The target is the PpiC domain of the chaperone SurA from Buchnera aphidicola subsp. Acyrthosiphon pisum.

Target sequence: VTEFYMQHCLIKPSVILTNTEAKKKIFNIYENIKKGIYTFDDAVKNLSDDYYSSNKKGDLGWISKESLGFDLNKKFLILDKNEISEPVKSNWGWHIFKILD

The starting design is an 82-residue minibinder with three helices: MSEEVRRILAVIDEVQGGYSPSPSRQLSDEELERFFREERDANFAFLRRKLAEIKERLKTASGEERERLEKLAKAIEEILSQ

The site includes the target's Lys12 to Ile16 loop, the helical residues Glu21 and Lys25, the stretch from Lys45 to Lys56, and Trp92 in another loop. All structures and binding effects described here are computed predictions, not measurements. Each round makes one or more swaps in the current lead, the best design up to that point.

Problem 1. How does the starting design respond to I12V in helix 1 and S24M in the following loop?

Solution. The variant is expected to be a stronger binder and becomes the current lead. Val12 keeps isoleucine's contact with target Tyr51. Ser24 only grazes target Asp50 and Tyr52, whereas the longer, nonpolar Met24 rests on target Ile63. Elsewhere, binder Glu39 gains a salt bridge to target Lys56. This round alone cannot separate the swaps.

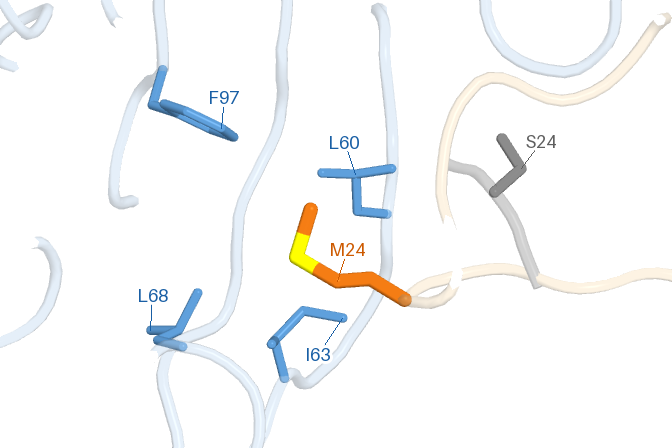
S24M near target Leu60, Ile63, Leu68 and Phe97, with the old binder laid onto the new pose (old side chain gray, new one orange, target residues blue). Throughout, dashed lines are the polar contacts of just the one model drawn; a bond that most other predictions lack is treated as absent in the text.

Problem 2. What happens when M24S alone restores the loop serine?

Solution. Predicted affinity is about the same, and the current lead keeps Met24. Serine also lies against target Ile63, so methionine seems dispensable. That points to I12V for the earlier gain, although its unchanged contact offers no explanation.

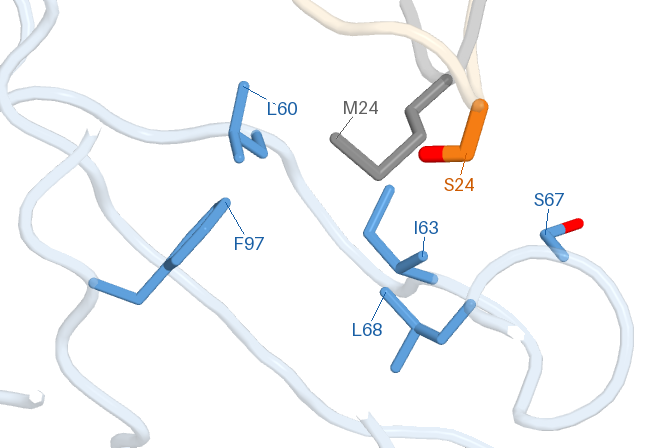
M24S beside target Leu60, Ile63, Ser67, Leu68 and Phe97.

Problem 3. What does the loop swap S22R do?

Solution. It is expected to reduce affinity and is dropped. Ser22 sits against target Trp92, while the arginine variant cannot be placed reliably. A long, charged side chain may fit this spot poorly.

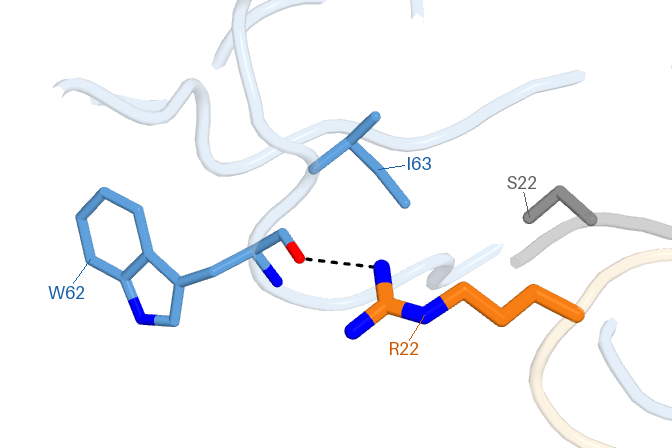
S22R near target Trp62 and Ile63, with the old binder laid onto the new pose.

Problem 4. How do Q16S in helix 1, R25L in the loop, and K50N and R57K in helix 2 fare together?

Solution. The modelled interaction gets far weaker, with no dependable pose, and none is kept. In the current lead, Gln16 contacts target Lys12 and Asp49, and Arg25 hydrogen-bonds to target Tyr52. Binder Lys50 and Arg57 form salt bridges with target Asp49 and Glu21, respectively. Disrupting this polar network is a plausible cause, but no single swap can be blamed.

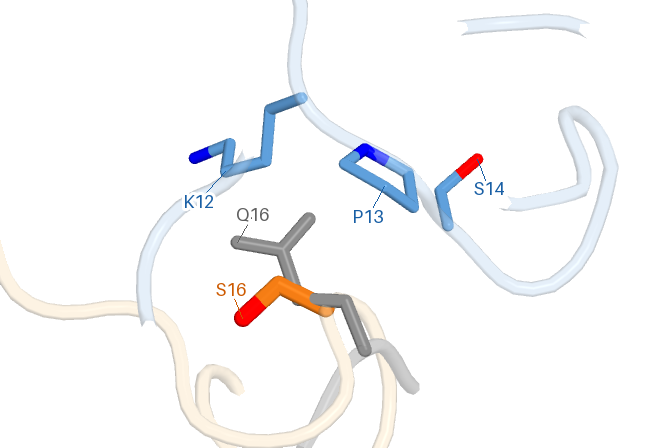
Q16S near target Lys12, Pro13 and Ser14, with the old binder overlaid on the new pose.

Problem 5. What is the effect of F35L in helix 2?

Solution. The variant is expected to be a weaker binder, so Phe35 stays. Its ring lies against target Tyr51, Tyr52 and Lys56, while leucine reaches only the tyrosines. A broad aromatic face probably covers this patch better than a smaller, branched side chain.

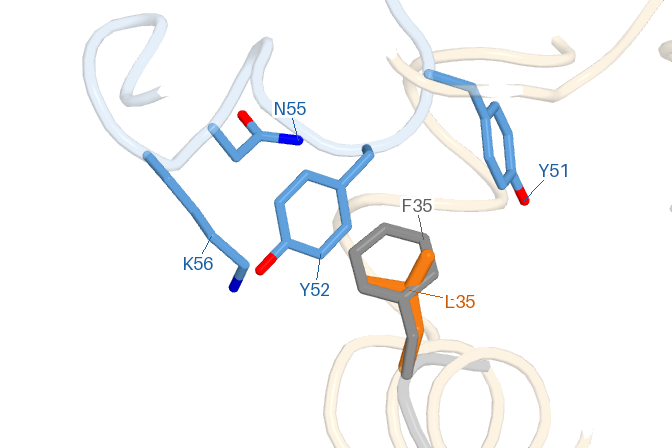
F35L with target Tyr51, Tyr52, Asn55 and Lys56.

Problem 6. What follows from combining V12I and M24S with N43V and A45R in helix 2?

Solution. The set is expected to enhance affinity greatly, and all four swaps enter the current lead. Ala45 has no lasting target contact, but Arg45 reaches across to hydrogen-bond with target Ser54, Asn55 and the backbone of Lys45, despite that lysine's like charge. Ile12 still meets target Tyr51, Val43 touches that ring less than Asn43 does, and position 24 trades target Ile63 for Trp92. Arginine's new bonds are a likely contributor, though this round does not isolate them.

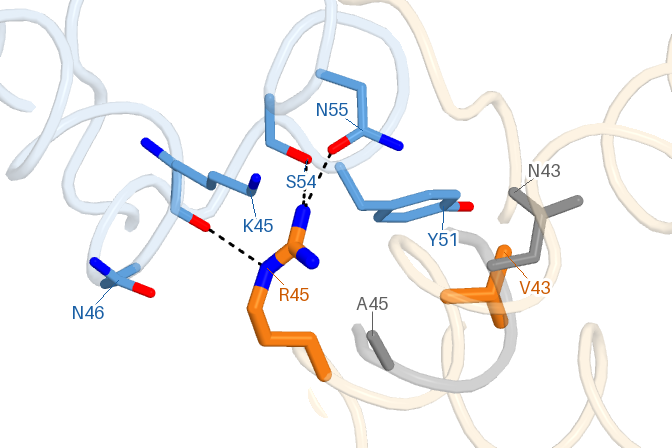
A45R and N43V with target Lys45, Asn46, Tyr51, Ser54 and Asn55.

Problem 7. How does the binder respond to I12N and Q16W in helix 1, P23H in the loop and F35K in helix 2?

Solution. It is expected to be a far weaker binder, with no trustworthy pose, and the current lead stands. The swaps replace Ile12 and Phe35 at the target's tyrosine patch, Gln16 at target Lys12, and Pro23 at target Asp50 and Trp92. Polar or charged groups may be poor substitutes on the aromatic surfaces, but the individual effects are unknown.

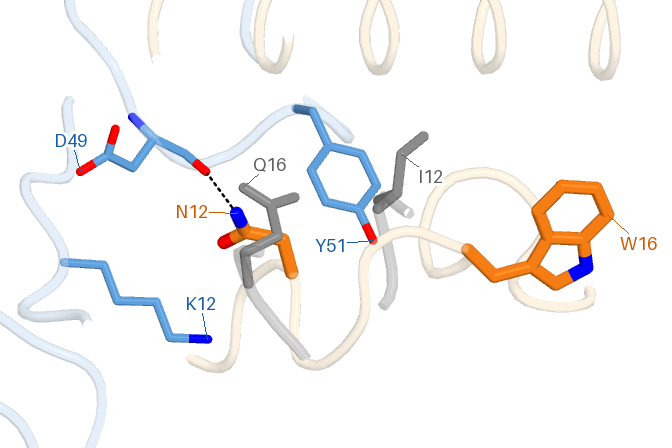
I12N and Q16W near target Lys12, Asp49 and Tyr51, with the old binder laid onto the new pose.

Problem 8. What comes of Q16E together with E39N, R40K and D41E in helix 2?

Solution. The modelled interaction gets weaker, and the swaps are discarded. Glu16 gains a salt bridge to target Lys12. However, Asn39 loses glutamate's bridge to target Lys56, and positions 39 and 41 both lose hydrogen bonds to target Asn55. Position 40 has no steady contact either way. The losses may outweigh the new charge pair.

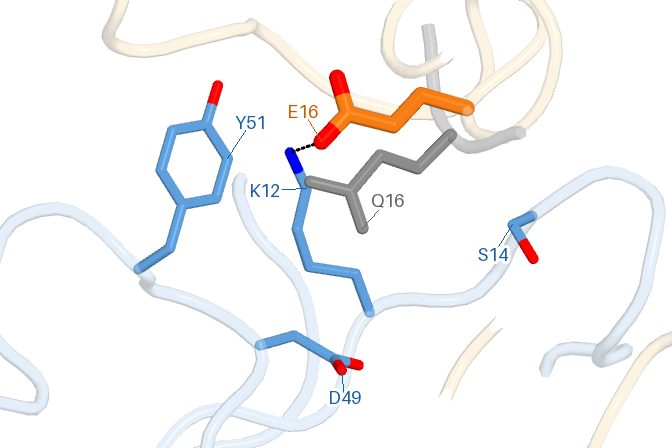
Q16E with target Lys12, Ser14, Asp49 and Tyr51.

Problem 9. How do F35L and R45K, both in helix 2, affect the design?

Solution. They are expected to reduce affinity sharply, and neither is kept. Leu35 still touches target Tyr51 and Tyr52. The new lysine bonds to the target's Lys45 backbone and to Asn46, but loses arginine's links to target Ser54 and Asn55. Its amine probably cannot span the partners that a guanidinium group can, though F35L, unfavorable alone in round 5, may share the cost.

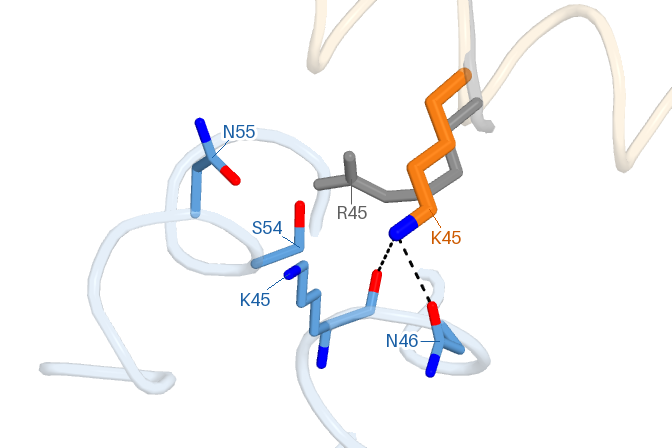
R45K with target Lys45, Asn46, Ser54 and Asn55.

Problem 10. What happens with S22M in the loop and D41S in helix 2?

Solution. The modelled interaction is essentially unchanged, and the current lead stays. Position 22 shifts from target Tyr52 to Trp92, while Ser41 preserves aspartate's hydrogen bond to target Asn55. A short polar side chain may be enough at 41, even without a charge.

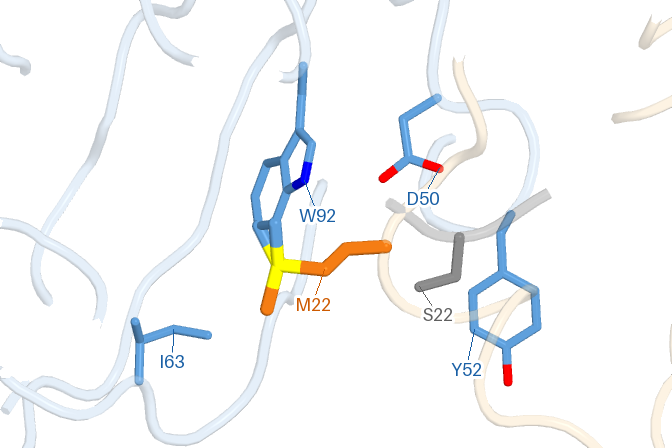
S22M with target Asp50, Tyr52, Ile63 and Trp92.

Problem 11. What does P23L do in the loop?

Solution. Expected affinity holds about level, so the swap is not adopted. Pro23 rests on target Asp50 and Trp92, and its backbone hydrogen-bonds to the latter. Leucine contacts target Ile63 and Trp92, suggesting that either nonpolar residue can serve beside the tryptophan.

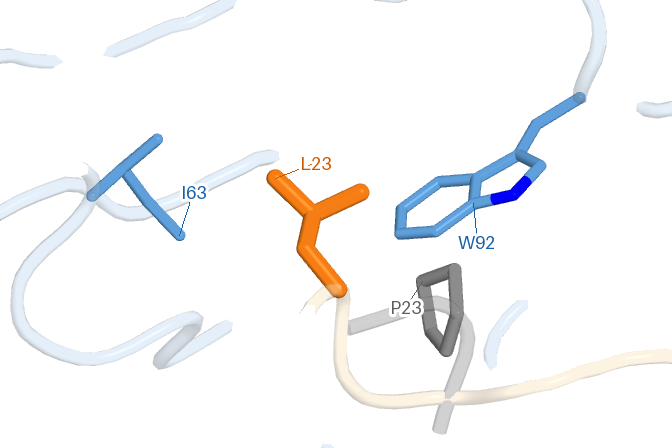
P23L near target Ile63 and Trp92, with the old binder overlaid on the new pose.

Problem 12. How does Q16N, a shorter amide in helix 1, compare?

Solution. It is expected to bind about equally well, and the current lead is retained. Like glutamine, Asn16 lies against target Lys12, and it adds a hydrogen bond to the target's Asp49 backbone. Contacts lost elsewhere, including binder Tyr19's backbone bond to target Tyr51, may offset that addition.

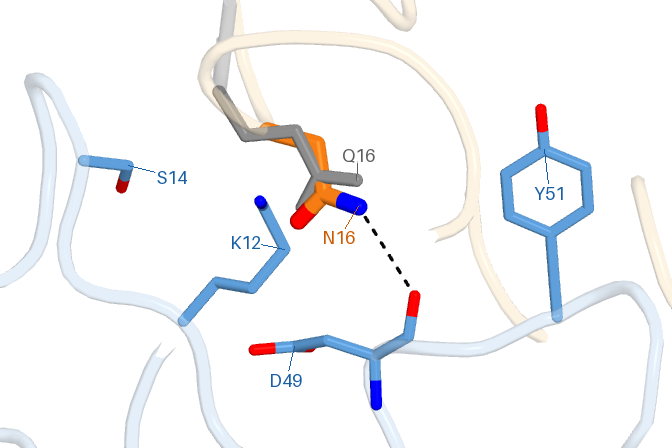
Q16N with target Lys12, Ser14, Asp49 and Tyr51.

Problem 13. How does Q16F, an aromatic ring at the same position, compare?

Solution. It is expected to enhance affinity and joins the current lead. Gln16 leans only on target Lys12, whereas Phe16 also covers target Ser14 and Asp49. Even polar residues offer carbon surfaces for a ring to rest on, and this wider coverage seems more useful than asparagine's hydrogen bond.

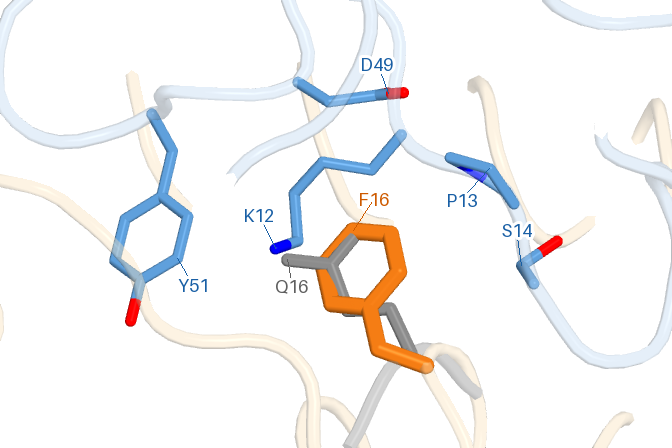
Q16F with target Lys12, Pro13, Ser14, Asp49 and Tyr51.

Problem 14. What results from D41H, A42F, R49S and I54Y along helix 2?

Solution. The modelled interaction gets much weaker, the binder's placement is uncertain, and the set is dropped. In the current lead, Arg49 pairs with target Asp49 and bonds to the backbones of target Asn46 and Ser48, which serine is probably too short to do. Larger rings might also crowd the places where Asp41 meets target Asn55, Ala42 skims target Tyr51 and Ile54 touches target Ile16. These possibilities cannot be separated.

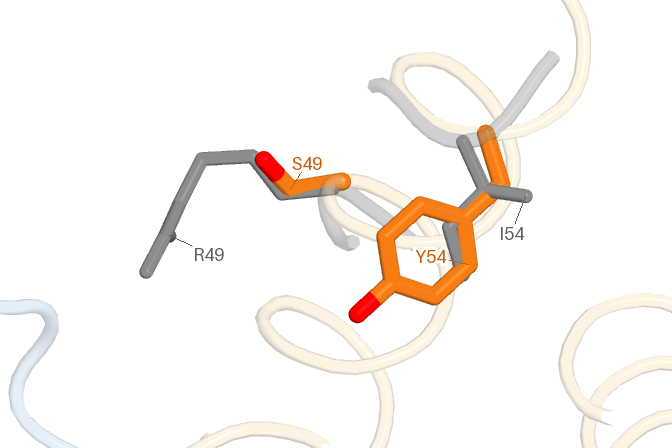
R49S and I54Y, with the old binder laid onto the new pose and no target residue close enough to be drawn.

Problem 15. What is the effect of the neighboring helix 2 swaps F35M and F36L?

Solution. The variant is expected to be a weaker binder, so both phenylalanines remain. Met35 keeps contact with target Tyr51 and Tyr52, while Leu36 loses a marginal touch on Tyr51. The result fits a preference for a ring at 35, although F36L may contribute.

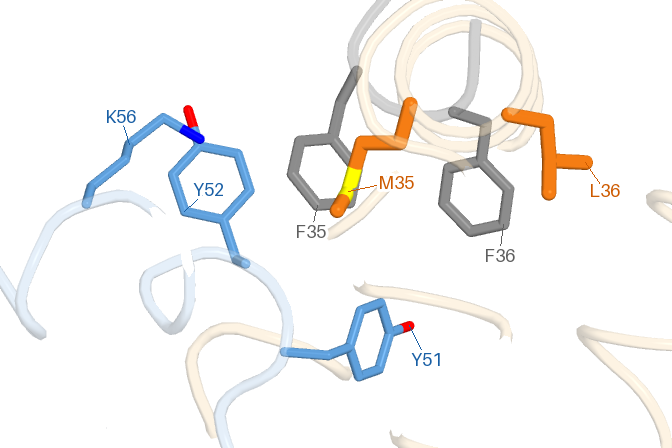
F35M and F36L with target Tyr51, Tyr52 and Lys56.

The best design overall comes from round 13 and is expected to be a far stronger binder than the start. It carries Q16F, N43V and A45R, with positions 12 and 24 back at their starting residues.

Final sequence: MSEEVRRILAVIDEVFGGYSPSPSRQLSDEELERFFREERDAVFRFLRRKLAEIKERLKTASGEERERLEKLAKAIEEILSQ

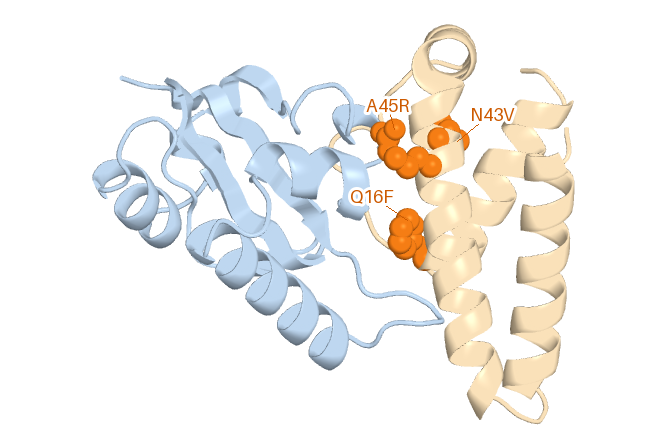
The whole final complex, with the target pale blue, the binder pale orange and side chains that differ from the start as orange spheres.

The predictions favor a binder that covers target Tyr51 and Tyr52 with nonpolar side chains: Phe35 especially, supported by Ile12, Leu27 and Phe46. They also favor phenylalanine at 16, against target Lys12, Ser14 and Asp49, and accept proline or leucine at 23 beside target Trp92.

Along helix 2, the favored pattern is Arg45 reaching target Ser54 and Asn55, Glu39 pairing with target Lys56, and a short hydrogen-bonding residue at 41. Binder Arg49 and Lys50 complement target Asp49, Glu53 and Arg57 pair with target Lys25 and Glu21, and Ile54 covers target Ile16. Support for this pattern comes from modelled contacts and combined swaps, so each residue's share is uncertain.

The predictions argue against leucine at 35 and arginine at 22. More tentatively, they disfavor lysine at 45, polar replacements for Ile12 and Phe35, and shortening the charged side chains that form helix 2's salt bridges.